The target was the plant protein AT5g54940/MBG8_21.

Target sequence: MVELDIQIPSAYDPFAEAKDSDAPGAKENIHIRIQQRNGKKSLTTVQGLKKEYSYERILKDLKKDFCCNGNVVQDKELGKIIQLQGDQRKKVSQFLVQTGIAKKDQIKIHGF

Starting minibinder sequence: DELIGIWYRDDYDDRGRLERYYFTLYRESDGEQWIRIRMVDADGDSWSRTYYVDPSDEDWYNYLKFLFDDDDLVVYRIQ

Predicted structure:
């Protein structure tokens, strides 16, 4: 509680453009990303699935097959994306290829 | 756009390096509510994503609890 220097955010401009280390993907590519906050908790995101697919149905199958929690969210720039609890990058890639939703060369896995 | 609030949270990656998260809740003129999530890592690299949230009470906070997989998530308000 005495770490005064860690309370710096008061000058933060919430609308300033941030340098984005993860650019939006090419239109034909599917991007599978990981967000890892501590050593035990992570989030897998899936971006770029064709709009004609039902994201909610795909999420349902992924949650069942991987026994994990998940969500479909509306990203302001990227559109609908699928979020899964845990590091599901390999399982999602395999699922998409096996079901024919994507080819292996369309899938870009980030955050190894 | 109408700023509703700004929160932050510091976290650490698998190597113990700082990840600084900012959460900006705001409403656009059409009434849609959004939360912008920005992370700045220890090298100064950053990313951000902006997600729709239902304007009902605590929807943004419930979404953050899902995102961080932490029912007891603590975030600190700065504005």

All structures and binding outcomes here were predicted, and none was checked by experiment.

The first candidate carried Y63L, in the binder's helix, where the tyrosine lay against target V73 and Q83 and hydrogen-bonded to Q83. Computed binding went down sharply, and the starting design remained the parent sequence. The variant could not be placed reliably on the target. Leucine is shorter than tyrosine and has no hydroxyl, so it probably could not supply the same combination of packing and hydrogen bonding.

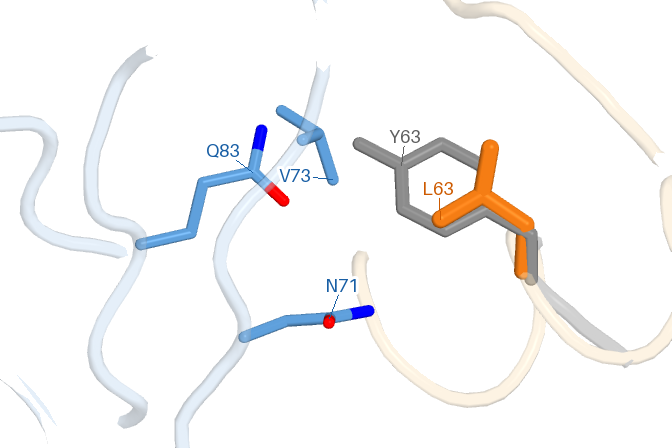
Y63L laid onto the parent's pose, with the old side chain in gray, the new one in orange, and target N71, V73 and Q83 in blue. Throughout, dashed lines are the polar contacts of just the one model drawn; the discussion ignores those that don't recur across predictions.

Next came Y22I, on the binder's second strand, replacing a tyrosine that rested on target P9 and Y12. This candidate was expected to be a much stronger binder, and it became the parent sequence. The isoleucine made no consistent contact with the target, and the binder settled into a different position. Removing the bulky ring may have allowed a better fit elsewhere.

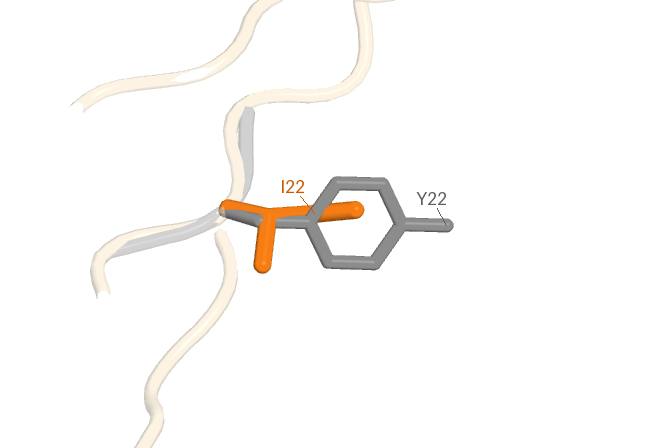
Y22I, with the old binder laid onto the new pose and no target residue near enough to be drawn.

On the same strand, E19L changed a glutamate that only grazed target N38. The mutation was predicted to be tolerated, with no clear gain, and was not kept. The pose shifted, but leucine merely brushed target R37 and N38, which suggested that it found little surface to bury itself against.

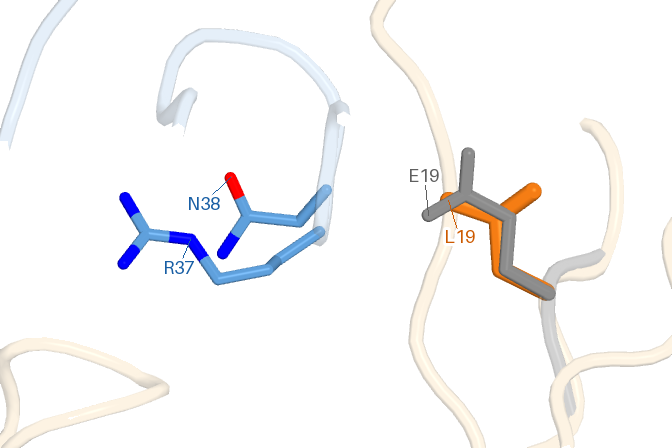
E19L beside target R37 and N38, with the old binder laid onto the new pose.

Back in the helix, F66N replaced a phenylalanine nestled among target L43, N69, G70, N71, Q83 and Q85, with its backbone hydrogen-bonded to Q85. The prediction was for a far weaker binder, so the parent sequence stood. No trustworthy pose emerged. Although most of those target residues are polar, their amide faces and carbon atoms can pack around a ring, and a small asparagine probably left that space unfilled.

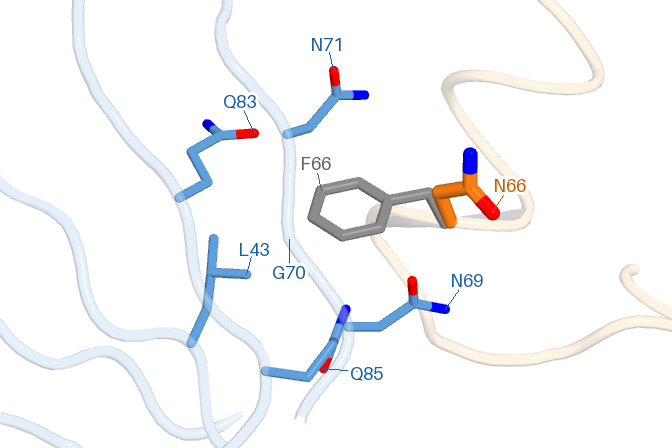
F66N on the parent's pose, among target L43, N69, G70, N71, Q83 and Q85.

F66Q put glutamine in place of that same ring, between target L43 and the stretch from N69 to N71. Computed binding fell steeply, and the candidate was dropped. Again the complex had no dependable arrangement. Glutamine reaches one carbon farther than asparagine, but a flexible polar chain was apparently no substitute for a broad, nonpolar face.

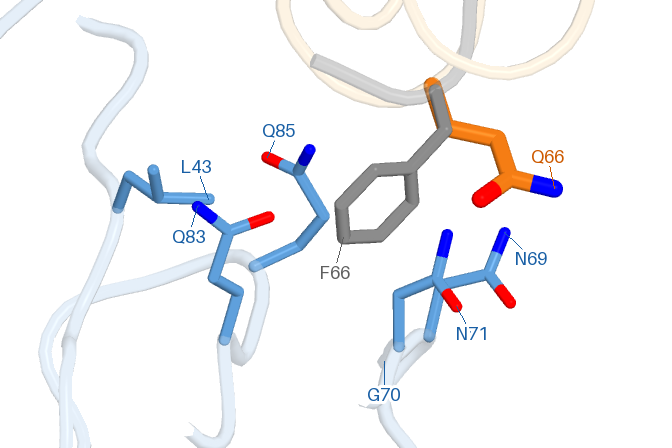
F66Q on the parent's pose, with target L43, N69, G70, N71, Q83 and Q85.

Another candidate combined E28Q, W34E, W47M and L67S. On the binder's sheet, E28 formed a salt bridge with target K76, W34 leaned on target Q74 and K76, and W47 covered target P14. In the helix, L67 touched target L43. Together the mutations were predicted to be severely damaging, and none was retained. The binding position became uncertain. Losing a charge pair while stripping hydrophobic surface was a plausible cause, but no single mutation could be blamed.

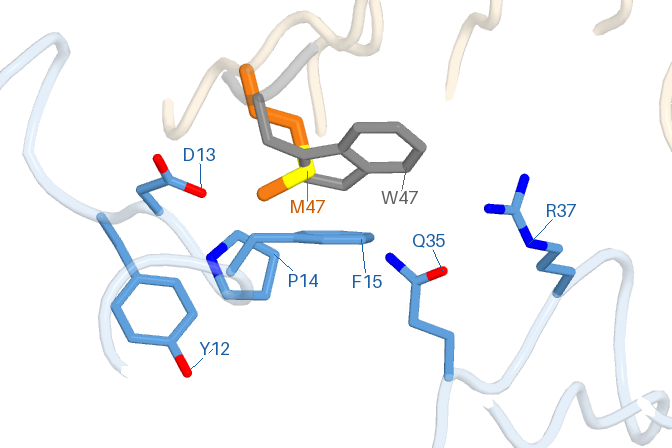
W47M on the parent's pose, near target Y12, D13, P14, F15, Q35 and R37.

F66L exchanged the helix phenylalanine, which spanned the target site from L43 and N69 to Q83 and Q85, for a branched hydrophobic residue. This was expected to be a much weaker binder and was set aside. In a shifted pose, leucine still met target L43, N69, G70 and N71, but no longer Q83 or Q85. Binder Y63 also lost its hydrogen bond to target Q83, while the backbone of binder F68 gained one to target K41. Hydrophobicity alone thus seemed insufficient without the size and shape of phenylalanine.

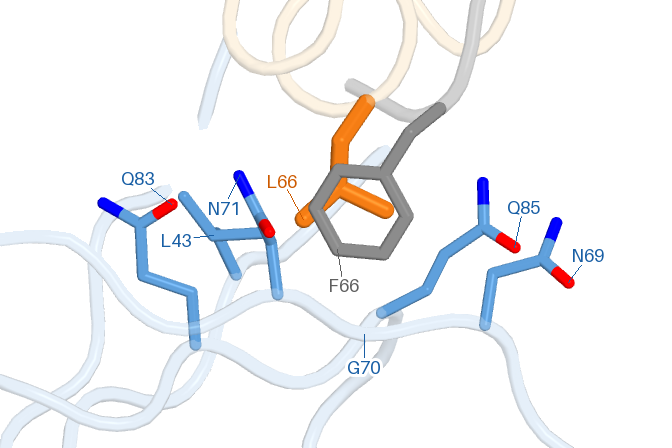
F66L among target L43, N69, G70, N71, Q83 and Q85.

In the loop after the helix, D69R reversed the charge of an aspartate lying against target K41 and Q85. Computed binding dropped a long way, and the aspartate stayed. The variant had no reliable pose. A long, positive arginine may have crowded this spot or been repelled by the target's lysine.

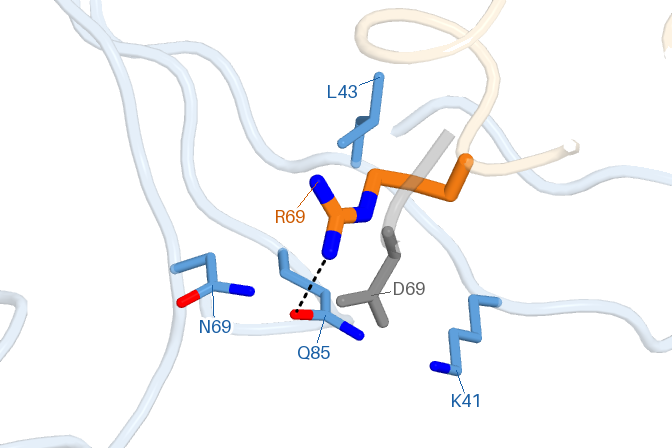
Binder mutation D69R beside target K41, L43, N69 and Q85.

Y52H altered the binder's fourth strand, where the tyrosine paired backbone to backbone with target Q74 and also packed against it. The mutation was predicted to be highly damaging and was not adopted. No convincing complex was obtained. Histidine can make the same backbone bond, so the contacts did not readily explain so large a loss.

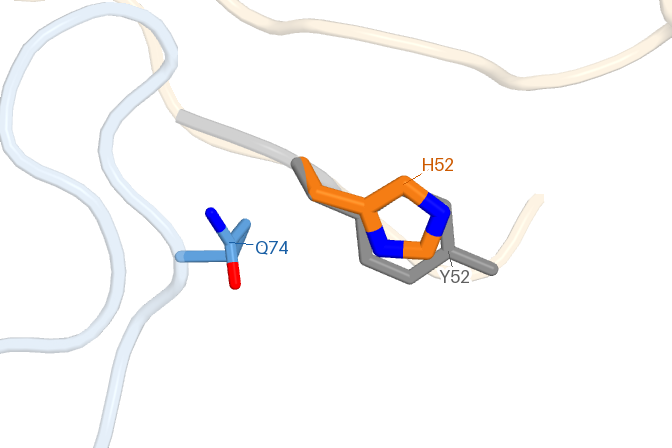
Y52H on the parent's pose, next to target Q74.

Then D11L, Y26P, F66N and D69E were made together. Binder D11, on the first strand, skimmed target N38, and Y26, on the second, hydrogen-bonded to target K76. Binder F66 filled its site beside target L43, while D69 met target K41 and Q85. A far weaker binder was expected, leaving the parent sequence unchanged. Its placement was unresolved. F66N had already caused a large loss alone, and proline may also have disturbed the strand, but the effects of the other mutations could not be separated.

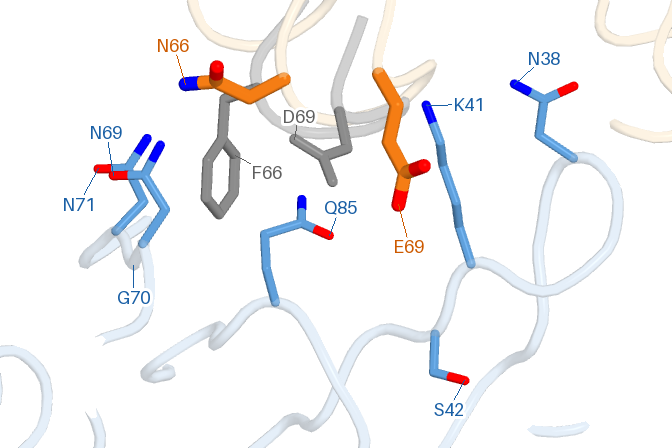
F66N and D69E on the parent's pose, with target N38, K41, S42, N69, G70, N71 and Q85.

E28D shortened the second-strand glutamate that formed the salt bridge with target K76. Computed binding went down heavily, so glutamate was retained. The variant could not be positioned with any certainty. Since the charge was unchanged, reach was the likely issue: aspartate is one carbon shorter and may have fallen short of the lysine.

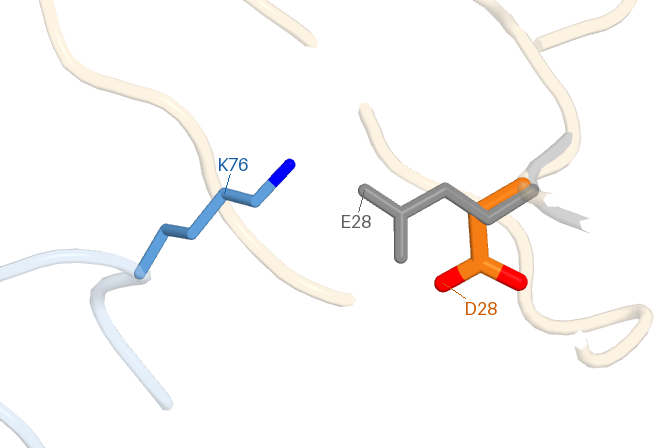
E28D on the parent's pose, beside target K76.

L67W enlarged the helix leucine that touched target L43. It was predicted to be advantageous and joined Y22I in the parent sequence. With a shift in pose, tryptophan kept the contact with target L43, extended to Q35 and R37, and made a backbone hydrogen bond to R37. Its wide ring probably suited the long glutamine and arginine side chains, which offer packing surface despite their polar ends.

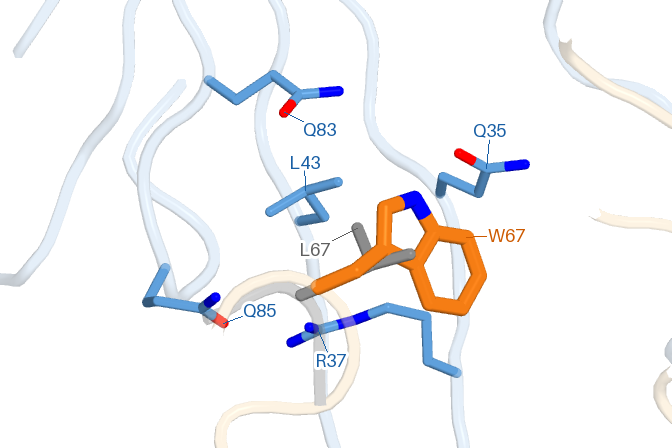
L67W with target Q35, R37, L43, Q83 and Q85.

The following candidate brought together R27K, D45N, T50I and W67F. Binder R27, on the second strand, had no regular target partner. On the fourth strand, D45 grazed target A11, and T50 both packed against target K76 and paired with its backbone. Binder W67 lay across target Q35, R37 and L43. Computed binding was essentially unchanged, and the set was not carried forward. Binder K27 still had no partner, N45 brushed target P9, and I50 and F67 reproduced their predecessors' contacts. In this combination, another branched residue in the strand and another aromatic ring in the helix seemed adequate.

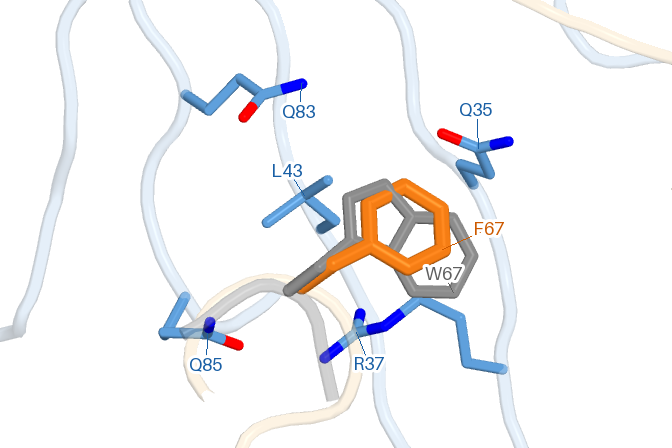
W67F with target Q35, R37, L43, Q83 and Q85.

E19Q removed the charge from the second-strand glutamate, which by then lightly touched target S10, N38 and G39. The mutation was predicted to be tolerated but about neutral, and the parent sequence kept glutamate. Glutamine made only glancing contact with target N38. As with leucine earlier, the result suggested that a negative charge mattered little here.

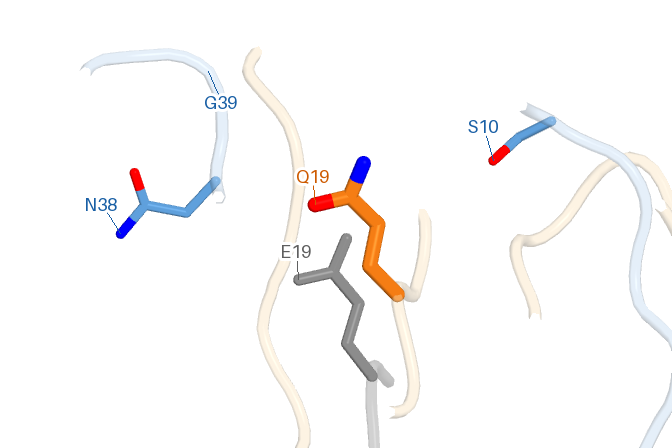
E19Q near target S10, N38 and G39.

Y26Q, D30N, D45N and Y52Q formed the next candidate. Binder Y26 hydrogen-bonded to target K76, D30 sat in a loop without lasting target contact, and D45 skimmed target A11. Binder Y52 held target Q74 through packing and backbone pairing. This was expected to be a stronger binder, and all four mutations entered the parent sequence. Binder Q26 and N30 had no stable contacts, N45 still skimmed target A11, and Q52 kept only the backbone bond to target Q74. These contacts did not explain the gain, and no mutation could be credited alone. Still, a ring at position 52 was dispensable in this setting, so the earlier histidine result may have reflected something other than lost tyrosine packing.

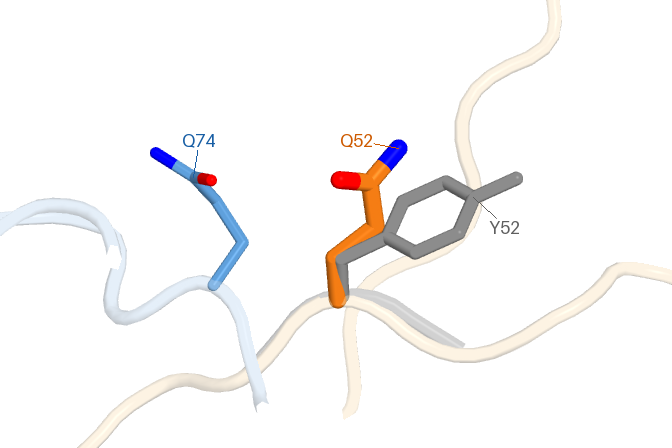
Y52Q next to target Q74.

R49P changed a fourth-strand arginine that rested against target F15 and L78 and formed salt bridges with target D75 and E77. Computed binding plunged, and the arginine was kept. No credible pose remained. Proline has neither the charge nor the length of arginine, and its lack of a backbone NH could also have distorted the strand that paired with the target.

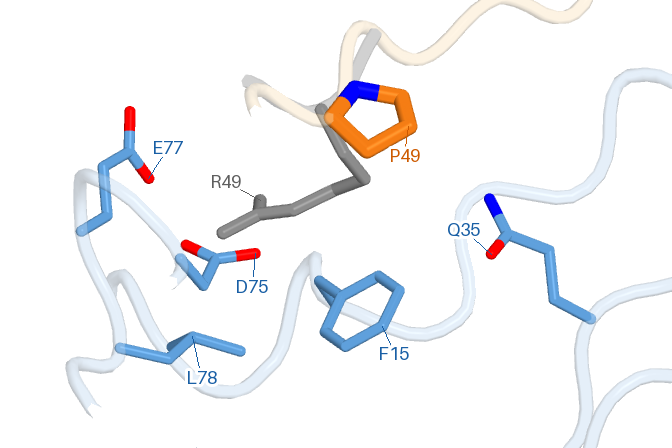
R49P on the parent's pose, with target F15, Q35, D75, E77 and L78.

F66H placed histidine at the helix position where phenylalanine was still surrounded by target L43, N69, G70, N71, Q83 and Q85. It was predicted to be very damaging and was discarded. The binder's location on the target was left in doubt. Histidine is aromatic but smaller and more polar, so, taken with asparagine, glutamine and leucine, it pointed to a need for a side chain at once large, flat and nonpolar.

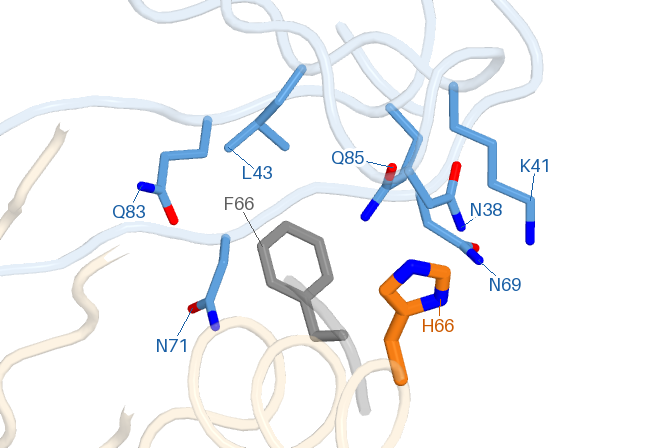
F66H on the parent's pose, with target N38, K41, L43, N69, N71, Q83 and Q85.

W67I replaced the neighboring tryptophan, which lay on target R37 and L43 and hydrogen-bonded through its backbone to R37. The candidate was expected to be a weaker binder, and tryptophan stayed. Isoleucine only brushed target L43, Q83 and Q85. Binder D69 gained packing against target K41, but binder E19 lost a hydrogen bond to target S10, and binder M39 and D41 lost their packing on target S10 and A11, respectively. A compact aliphatic side chain probably could not reach across to target R37 as tryptophan and phenylalanine had.

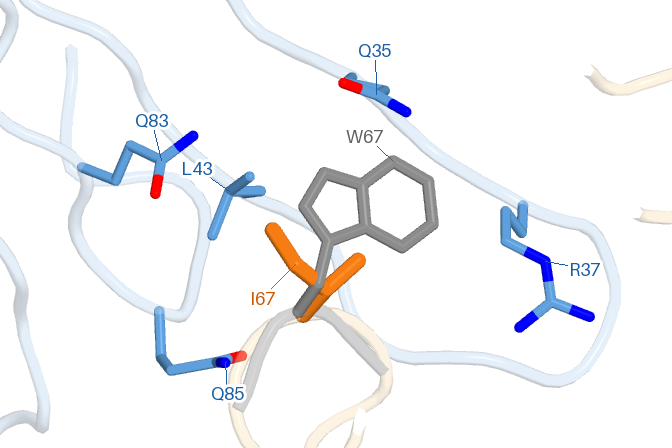
W67I with target Q35, R37, L43, Q83 and Q85.

The best design overall carried Y22I, Y26Q, D30N, D45N, Y52Q and L67W. It was expected to be a much stronger binder than the starting design, and its interface was predicted with confidence.

Final sequence: DELIGIWYRDDYDDRGRLERYIFTLQRESNGEQWIRIRMVDADGNSWSRTYQVDPSDEDWYNYLKFWFDDDDLVVYRIQ

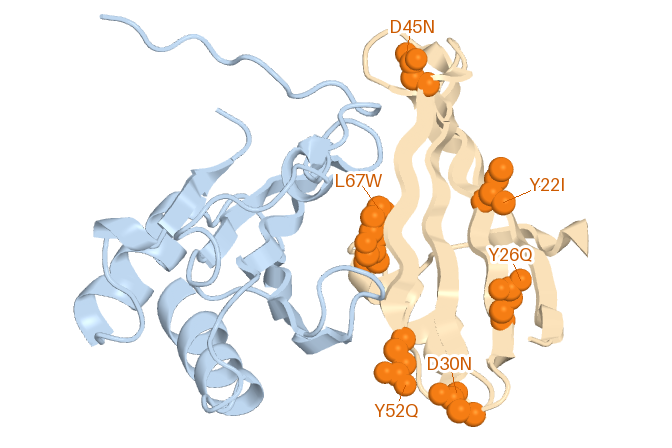
The whole final complex, with the target in pale blue, the binder in pale orange, and side chains that differ from the start as orange spheres.

For this target, the predictions favored an aromatic face on the binder's helix. The clearest preference was for phenylalanine at position 66, in the site around target L43, G70 and Q85, where polar amides, leucine and histidine all sharply lowered computed binding. Tyrosine was preferred to leucine at binder position 63, against target V73 and Q83. Binder position 67 did better with tryptophan than with leucine or isoleucine beside target R37 and L43, and phenylalanine was a plausible alternative.

The predictions also favored an intact fourth strand, with binder positions 50 and 52 pairing with the backbone of target K76 and Q74. Around it sat long, complementary side chains: binder R49 facing target D75 and E77, binder E28 reaching target K76, and binder W34 lying on target Q74 and K76, though W34 was never changed alone. Binder position 19 was permissive, and position 22 did much better with isoleucine than tyrosine despite giving up its contacts. Beyond the helix, the changes to avoid for predicted binding were proline at 49, histidine at 52, a shorter acid at 28, and arginine at 69 beside target K41.